The starting design is a 63-residue minibinder of three helices, set against an endonuclease domain-containing protein from Microbacteriaceae. Its structures and all the effects on binding described here come from computation, with nothing measured.

Target: MAHWAVGPVAVSGPWLTEPLENVLVQVAECQPFESAVVVLDSALRLKKITAGHLERIATRSRRFRAARAAATAFSDSGIETIPRLRLARIGIALRQQVVIDDHPVDGIIGDRLILQIDGYGPHSSAEQRRRDLRQDARLTLMGYTVLRFDYAQIVGNWAYVESTILAAMAQGLHLAA

Starting design: MEEILRELAKYIFDDPEDLAEFYLIMAVLSGGIDPEEFTPEDFEELARELLEEVERIMREVRR

Predicted starting complex, target first:
Amino acid sequence: MAHWAVGPVAVSGPWLTEPLENVLVQVAECQPFESAVVVLDSALRLKKITAGHLERIATRSRRFRAARAAATAFSDSGIETIPRLRLARIGIALRQQVVIDDHPVDGIIGDRLILQIDGYGPHSSAEQRRRDLRQDARLTLMGYTVLRFDYAQIVGNWAYVESTILAAMAQGLHLAA
Amino acid sequence: MEEILRELAKYIFDDPEDLAEFYLIMAVLSGGIDPEEFTPEDFEELARELLEEVERIMREVRR
């Protein structure tokens, strides 16, 4: 079994080796676009590669260049990549790493439409749900609209997620009051 | 898929929950999972199974 091919460049330094670049290019070549961007976002977020280094990877791969152009360090988890990419495809900017009322929100559209993504498994405890409900109420009282989706809805029922966001935007809920 | 997960564990992901999240995203997006036939309980079970598999892989990689 071939392990991932020797990369396009030899690399040395405190952050990266030649194998890391090969992994990133091969993921972009062999995986769907959104999955490749999840990996690139994660590598940036986890500081396995800098944005400058990622840009300098010499390759003829059109798929890698497309994924690299879409990647960002600002998605806080793999799941946050999916709505960012899918909304961008229909012309909607989702801002991430936004802090409101001293707590980060998972995303915001326009001025007032907040997107929150529930955890699953051990991250979906009753205590976490109670904290989330309190935060959502606080944001609502501050004049935000909060749409909360779970993980399965984001990856497995995007049509519902998209139609809900579009309906909220059709009502002007993303606009300043 | 296991070979990709091993390489990602070596170079990208230090936390098994992060790699398991990627694996879960891949499983659903690739059409290996039919979300119309999944209950919330099925989703939680799949998530647990994928985490266990990732934890095994990461233990092997770190030897």

Helix 1 and the following loop lay L8, I12 and F13 on a largely hydrophobic target patch that includes L20, V39, A43 and L46. Helix 2 places F22 against target S35, V38 and V39, and E21 and I25 against target G78 and I79. Helix 3 rests on target Y120, Y151 and A152. Each mutant is compared with the parent, the best design so far.

What happens with D18V+F43I+E44L?

Prediction: Computed binding is essentially unchanged, and the parent stays. On helix 3, the smaller I43 keeps target Y120 but lets go of Y151 and A152, while L44 exchanges a hydrogen bond to the target G121 backbone for packing on P122. V18 remains marginal. The pose shifts, perhaps letting new contacts offset the lost ones.

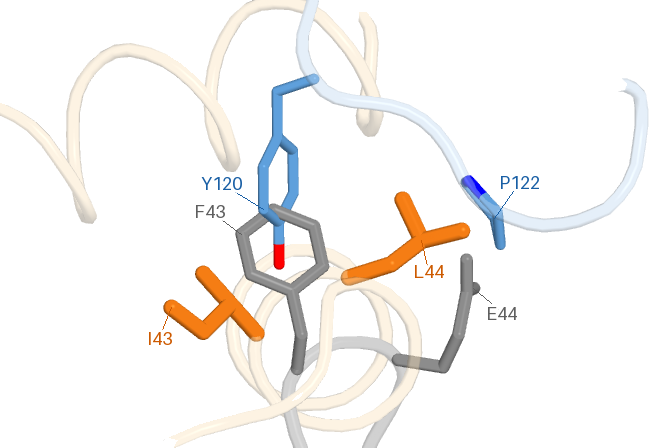
F43I and E44L near target Y120 and P122, with the old binder laid onto the new pose, old side chains gray, new ones orange and target residues blue. Only one of the repeated predictions is pictured each time, with dashes for its possible hydrogen bonds; only those that persist from model to model count as bonds in the text.

How does F13L+E44R+A47R compare?

Prediction: It is predicted to bind worse. In the loop, L13 only grazes target S42 and L46, where phenylalanine packed. Neither arginine settles against the target, so position 44 loses its hydrogen bond to target G121 and position 47 its packing on target Y120.

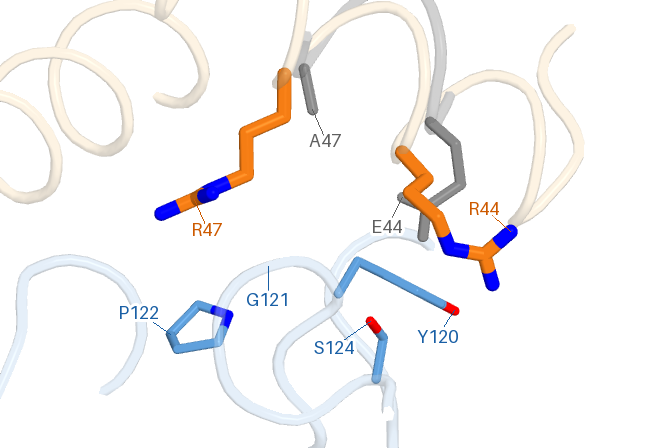
E44R and A47R beside target Y120, G121 and P122.

What about F13P+E17Q+F22R?

Prediction: The modelled interface deteriorates sharply, and no reliable pose emerges. Arginine brings a charge to where F22 met target V38 and V39, and proline removes the ring that covered target L46. Either could be costly, and E17's hydrogen bond to target H123 is also at stake.

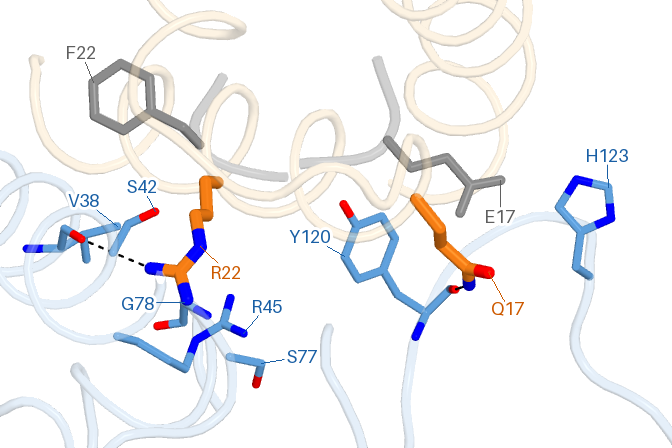
F22R and E17Q with target V38, S42 and H123.

Now take E7M+Y11F+E21F. What follows?

Prediction: These mutations are expected to reduce affinity. On helix 1, M7 adds target W4 and F11 keeps tyrosine's contacts. F21 packs broadly, reaching target Y120 and V155, but cannot make glutamate's hydrogen bonds to target Y151 and the backbone of G78 and I79. Extra packing may be poor compensation for those bonds.

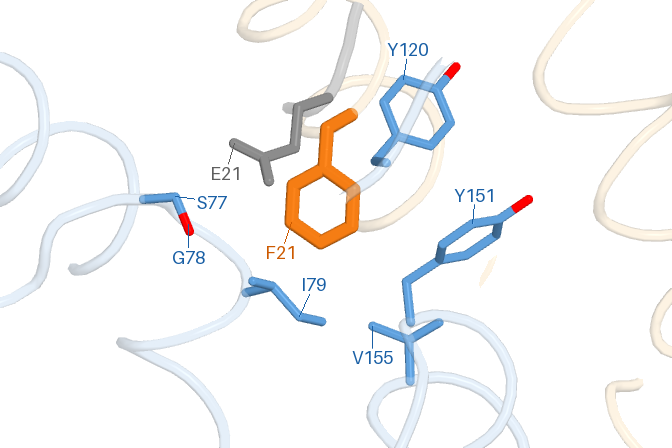
E21F among target G78, I79, Y120 and Y151.

And E21I+L24M+I25V, all on helix 2?

Prediction: Computed binding goes down. I21 touches target G78 and I79 without hydrogen bonding, and the shorter V25 retains only target I82. M24 moves from target Y120 to Y151. Losing the carboxylate at 21 is again a plausible cause, though the thinner packing at 25 may contribute.

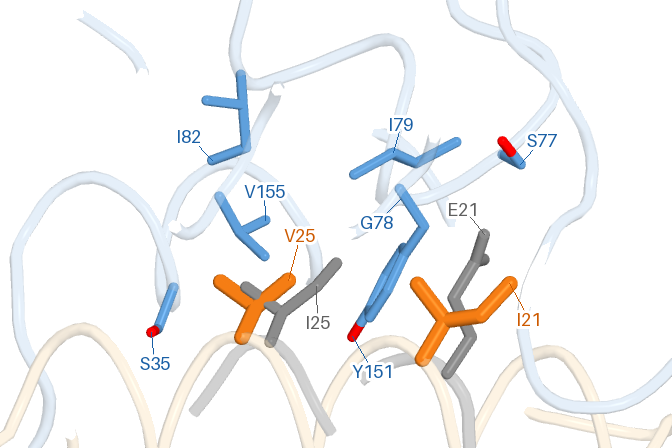
E21I and I25V against target G78, I79 and I82.

Where does E17R+F22M+L29Q lead?

Prediction: It is predicted to improve binding and becomes the parent. L29 hardly met the target, whereas Q29 packs on target P32 and hydrogen bonds to E34, a partner suited to its amide. M22 preserves phenylalanine's contacts, while R17 gives up the bond to target H123. Q29 is a reasonable explanation, but its effect is not isolated.

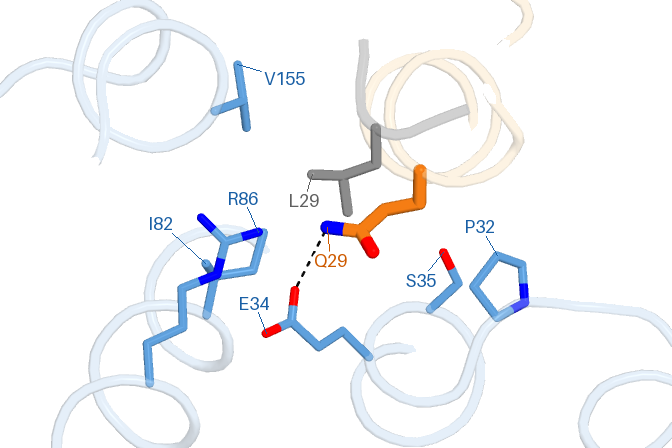
L29Q near target P32, E34 and S35.

What does Y11E+L24F+M58I do to this parent?

Prediction: Expected affinity holds about steady, so the parent is kept. E11 stays on target P19 and trades V23 for L20. The ring of F24 adds target V155 to leucine's contacts with Y120 and Y151, without evident net benefit. Position 58 makes no lasting contact either way.

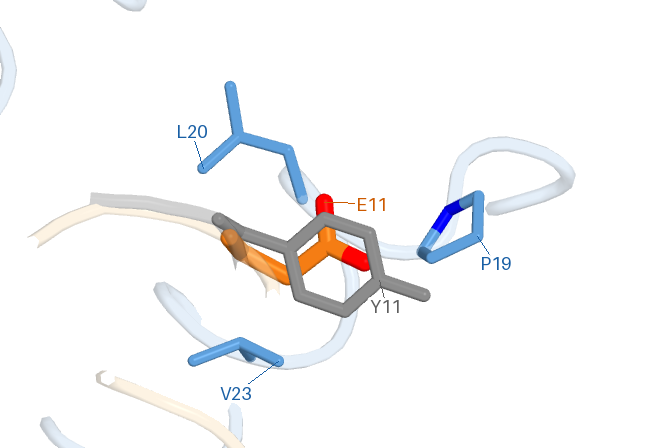
Y11E beside target P19, L20 and V23.

How does I4Y+I12D+P35S fare?

Prediction: It is predicted to bind far worse, with no dependable placement on the target. I12 sat against target L20, S42 and A43, where burying aspartate's charge would probably be expensive. The mutant also enlarges position 4 and removes the loop proline that lay on target G156.

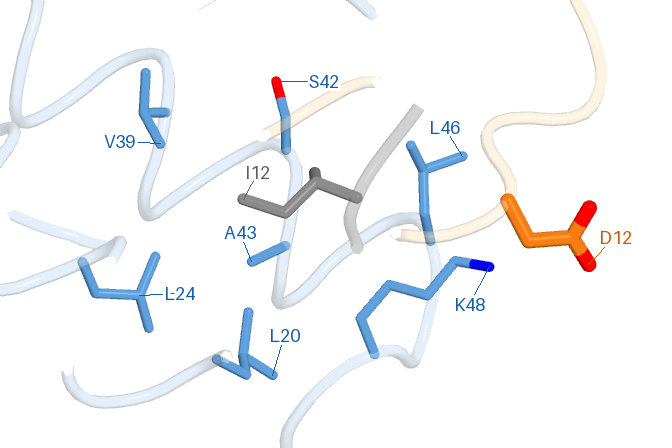
I12D with target L20, S42 and A43, the mutant laid onto the parent's pose.

What comes of I12M+M26S+F43Q?

Prediction: Computed binding falls steeply. M12 keeps isoleucine's partners and adds target V39 and K48. S26 swaps packing on target Q31 for a hydrogen bond, and Q43 largely withdraws from target A152 and G156. Lost hydrophobic bulk may matter, but the contacts do not explain so large a drop.

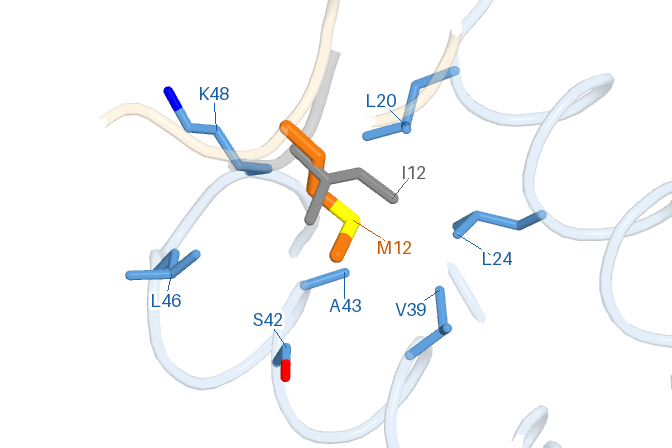
I12M among target L20, V39, A43 and K48.

Consider Y11E+S30N+D42E. Which way does it go?

Prediction: The modelled interface improves, and this mutant becomes the parent. At the end of helix 2, N30 hydrogen bonds to target Q31 and packs on P32, both of which serine only brushed. E11 bonds to the target L20 backbone, and E42 stays clear of the interface. Binder E21 also regains a bond to target Y151. The new polar contacts may share the credit.

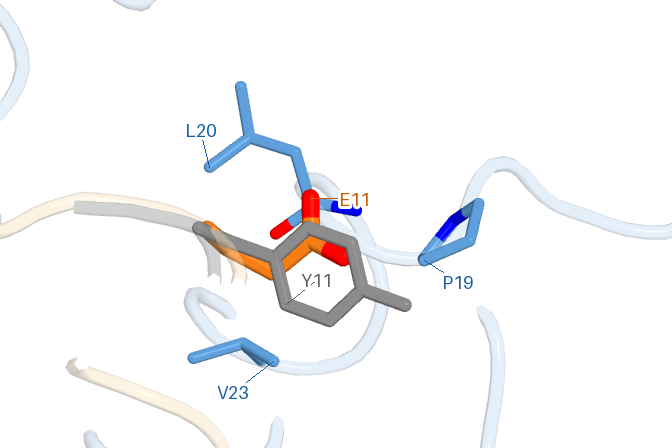
Y11E with target P19, L20 and V23.

What is the effect of K10E+L24F+F43Q?

Prediction: Computed binding barely moves, and the parent stands. F24 again reaches target V155, Q43 loosens from target A152, and position 10 remains out of contact. Since F43Q is tolerated here, it is unlikely to explain by itself the earlier mutant that carried it.

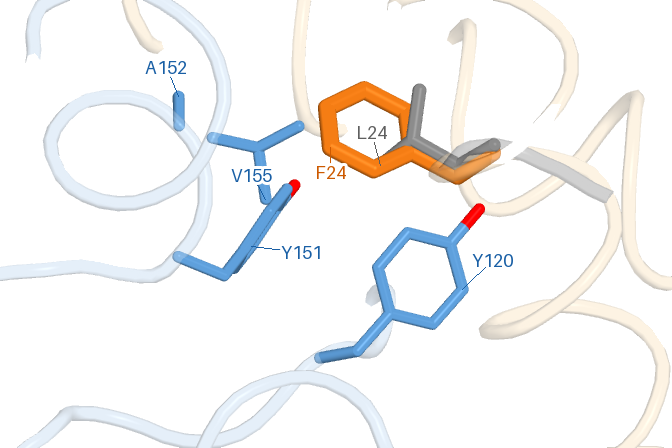
L24F against target Y120, Y151 and V155.

What should we expect from M22L+I25H+N30Y?

Prediction: This set is expected to reduce affinity greatly. H25 leaves target V38 and G78 to bond with E34 and S35, and neighbouring binder E21 loses its hold on target G78. Y30 forfeits the bond to target Q31, while L22 keeps methionine's partners. New hydrogen bonds at 25 apparently cannot make up for these losses.

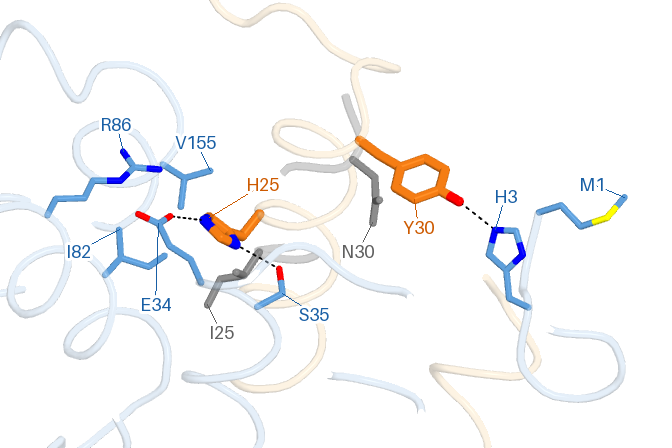
I25H and N30Y with target H3, E34, S35 and I82.

Does E7Q+E11Y+E36S change anything?

Prediction: No appreciable change in affinity is expected, and the parent remains. Q7 packs on target W4 and V23 as glutamate did. Y11 loses the bond to the target L20 backbone but recovers V23, and S36 releases target N157. These positions seem fairly permissive.

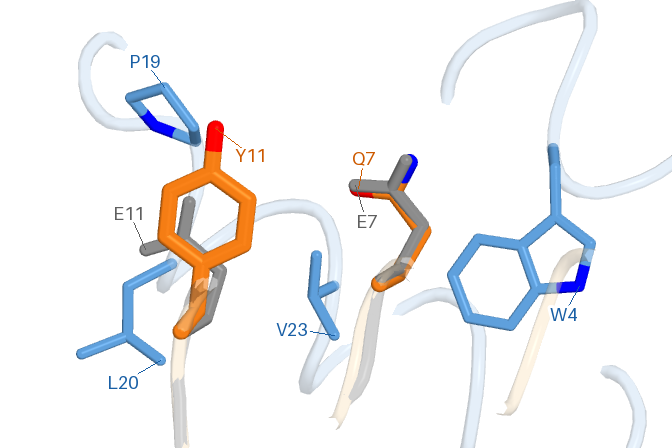
E11Y and E7Q near target W4, P19, L20 and V23.

How about I25T+M26L+F43Y?

Prediction: The mutations are predicted to impair binding severely. T25 abandons packing on target V38, G78 and I82 and bonds to Y151, while binder E21 loses its bonds to target I79 and Y151. L26 keeps target Q31, and Y43 adds contact with target Y151. A small polar residue at 25 may both underfill the site and disturb its neighbour.

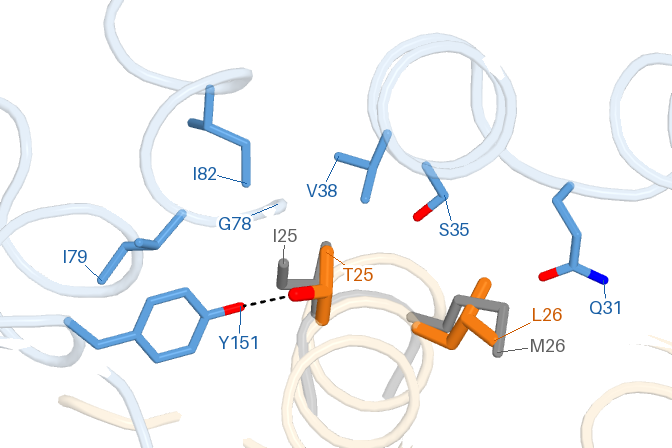
I25T and M26L with target Q31, V38, I82 and Y151.

Where does F13I+F43S+L51N land?

Prediction: Computed binding goes down a long way. I13, like leucine before it, scarcely reaches target S42 and L46, suggesting that this spot needs the reach of a ring. S43 loses target A152, and N51 stays peripheral. The two changes on helix 3 might also weaken the binder's own core.

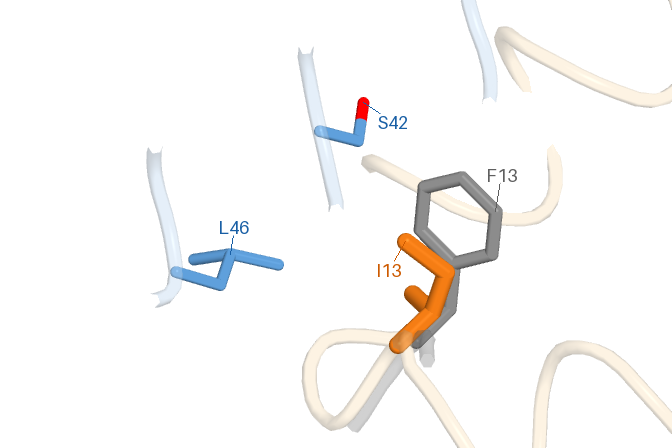
F13I beside target S42 and L46.

What happens with E11Y+M22L+V28A?

Prediction: The modelled interface deteriorates. A28 is too short to pack on target V155, L22 keeps target V38 and V39 but loses S35, and Y11 drops the backbone bond to target L20. E11Y was tolerated earlier, which points tentatively to the two helix 2 mutations.

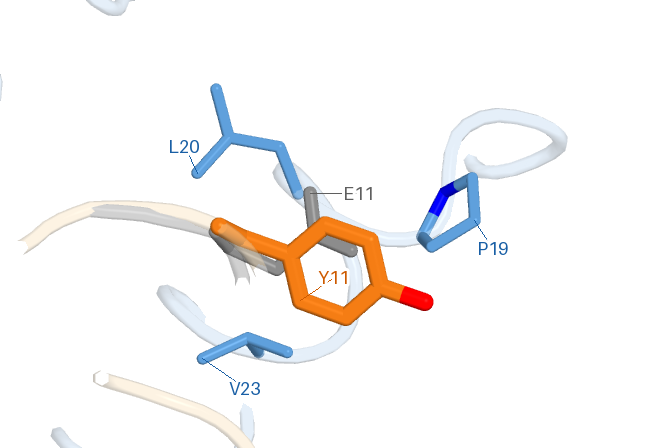
E11Y against target P19, L20 and V23.

And if we make L8F+F13G+R17I?

Prediction: The mutant is predicted to bind much worse, and its pose cannot be assigned with confidence. Glycine removes the side chain that covered target S42 and L46. F8 may crowd target V39, and I17 replaces an arginine that lay on target H123. Any of these could contribute.

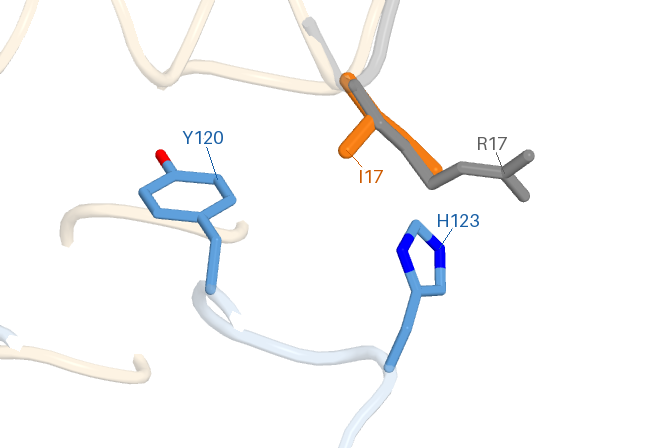
R17I near target Y120 and H123, the mutant laid onto the parent's pose.

What does I25H+E36Q+A47K bring?

Prediction: Expected affinity declines. H25 again leaves target V38 and G78 for E34 and S35, and binder Q29 loses its own bonds to target S35, perhaps through competition. Q36 slips off target N157. K47 adds hydrogen bonds to the backbone of target Y120 and G121, seemingly too little to compensate.

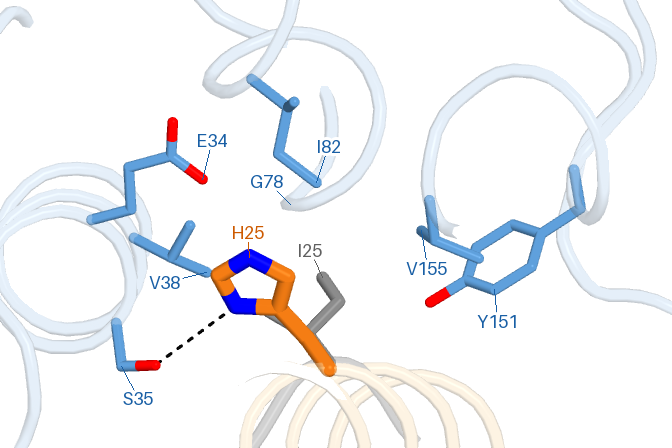
I25H among target E34, S35, V38 and I82.

How does I4V+A20W+M26T turn out?

Prediction: The modelled interface deteriorates markedly. The shorter V4 loses its packing on target W4 and Q31, and T26 also leaves target Q31, turning to P32 and S35. W20 adds target Y151 to alanine's contact with Y120, but its bulk may disturb adjacent binder E21, which loses its bond to target I79.

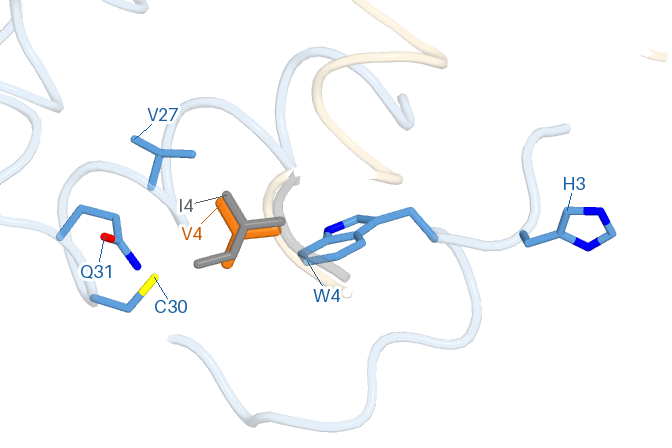
I4V with target W4, C30 and Q31.

The best design overall carries E17R+F22M+L29Q and Y11E+S30N+D42E. It is predicted to bind far better than the starting design, with a confidently modelled interface.

Final design: MEEILRELAKEIFDDPRDLAEMYLIMAVQNGGIDPEEFTPEEFEELARELLEEVERIMREVRR

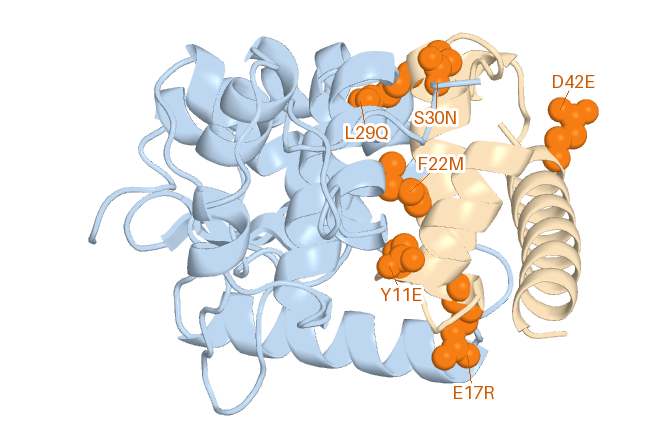
The whole final complex, target pale blue and binder pale orange, with side chains that differ from the start as orange spheres.

What, then, does this target want from a binder? Because the mutations came in groups, every preference is an inference. The predictions favor a hydrophobic face with L8 on target V39, I12 on target L20 and A43, and aromatic F13 on target L46, with D14 alongside forming a salt bridge to target K48. On helix 2 they favor methionine or phenylalanine at 22, isoleucine at 25 against target V38, G78 and I82, and V28 on target V155. I4 and M26, both beside target Q31, appear worth keeping.

They also favor well-placed polar groups: a glutamate at 21 bonding to the backbone of target G78 and I79, and amides at 29 and 30 reaching target Q31, E34 and S35. Binder positions 7, 11 and 24 allow some variety, as does 43 in some combinations.

The predictions argue against charge at 12 or 22, a smaller residue at 13, a hydrophobic one at 21, a polar or shorter one at 25, and long basic side chains at 47. Added contacts seldom appear to help when a mutant also gives up these anchors.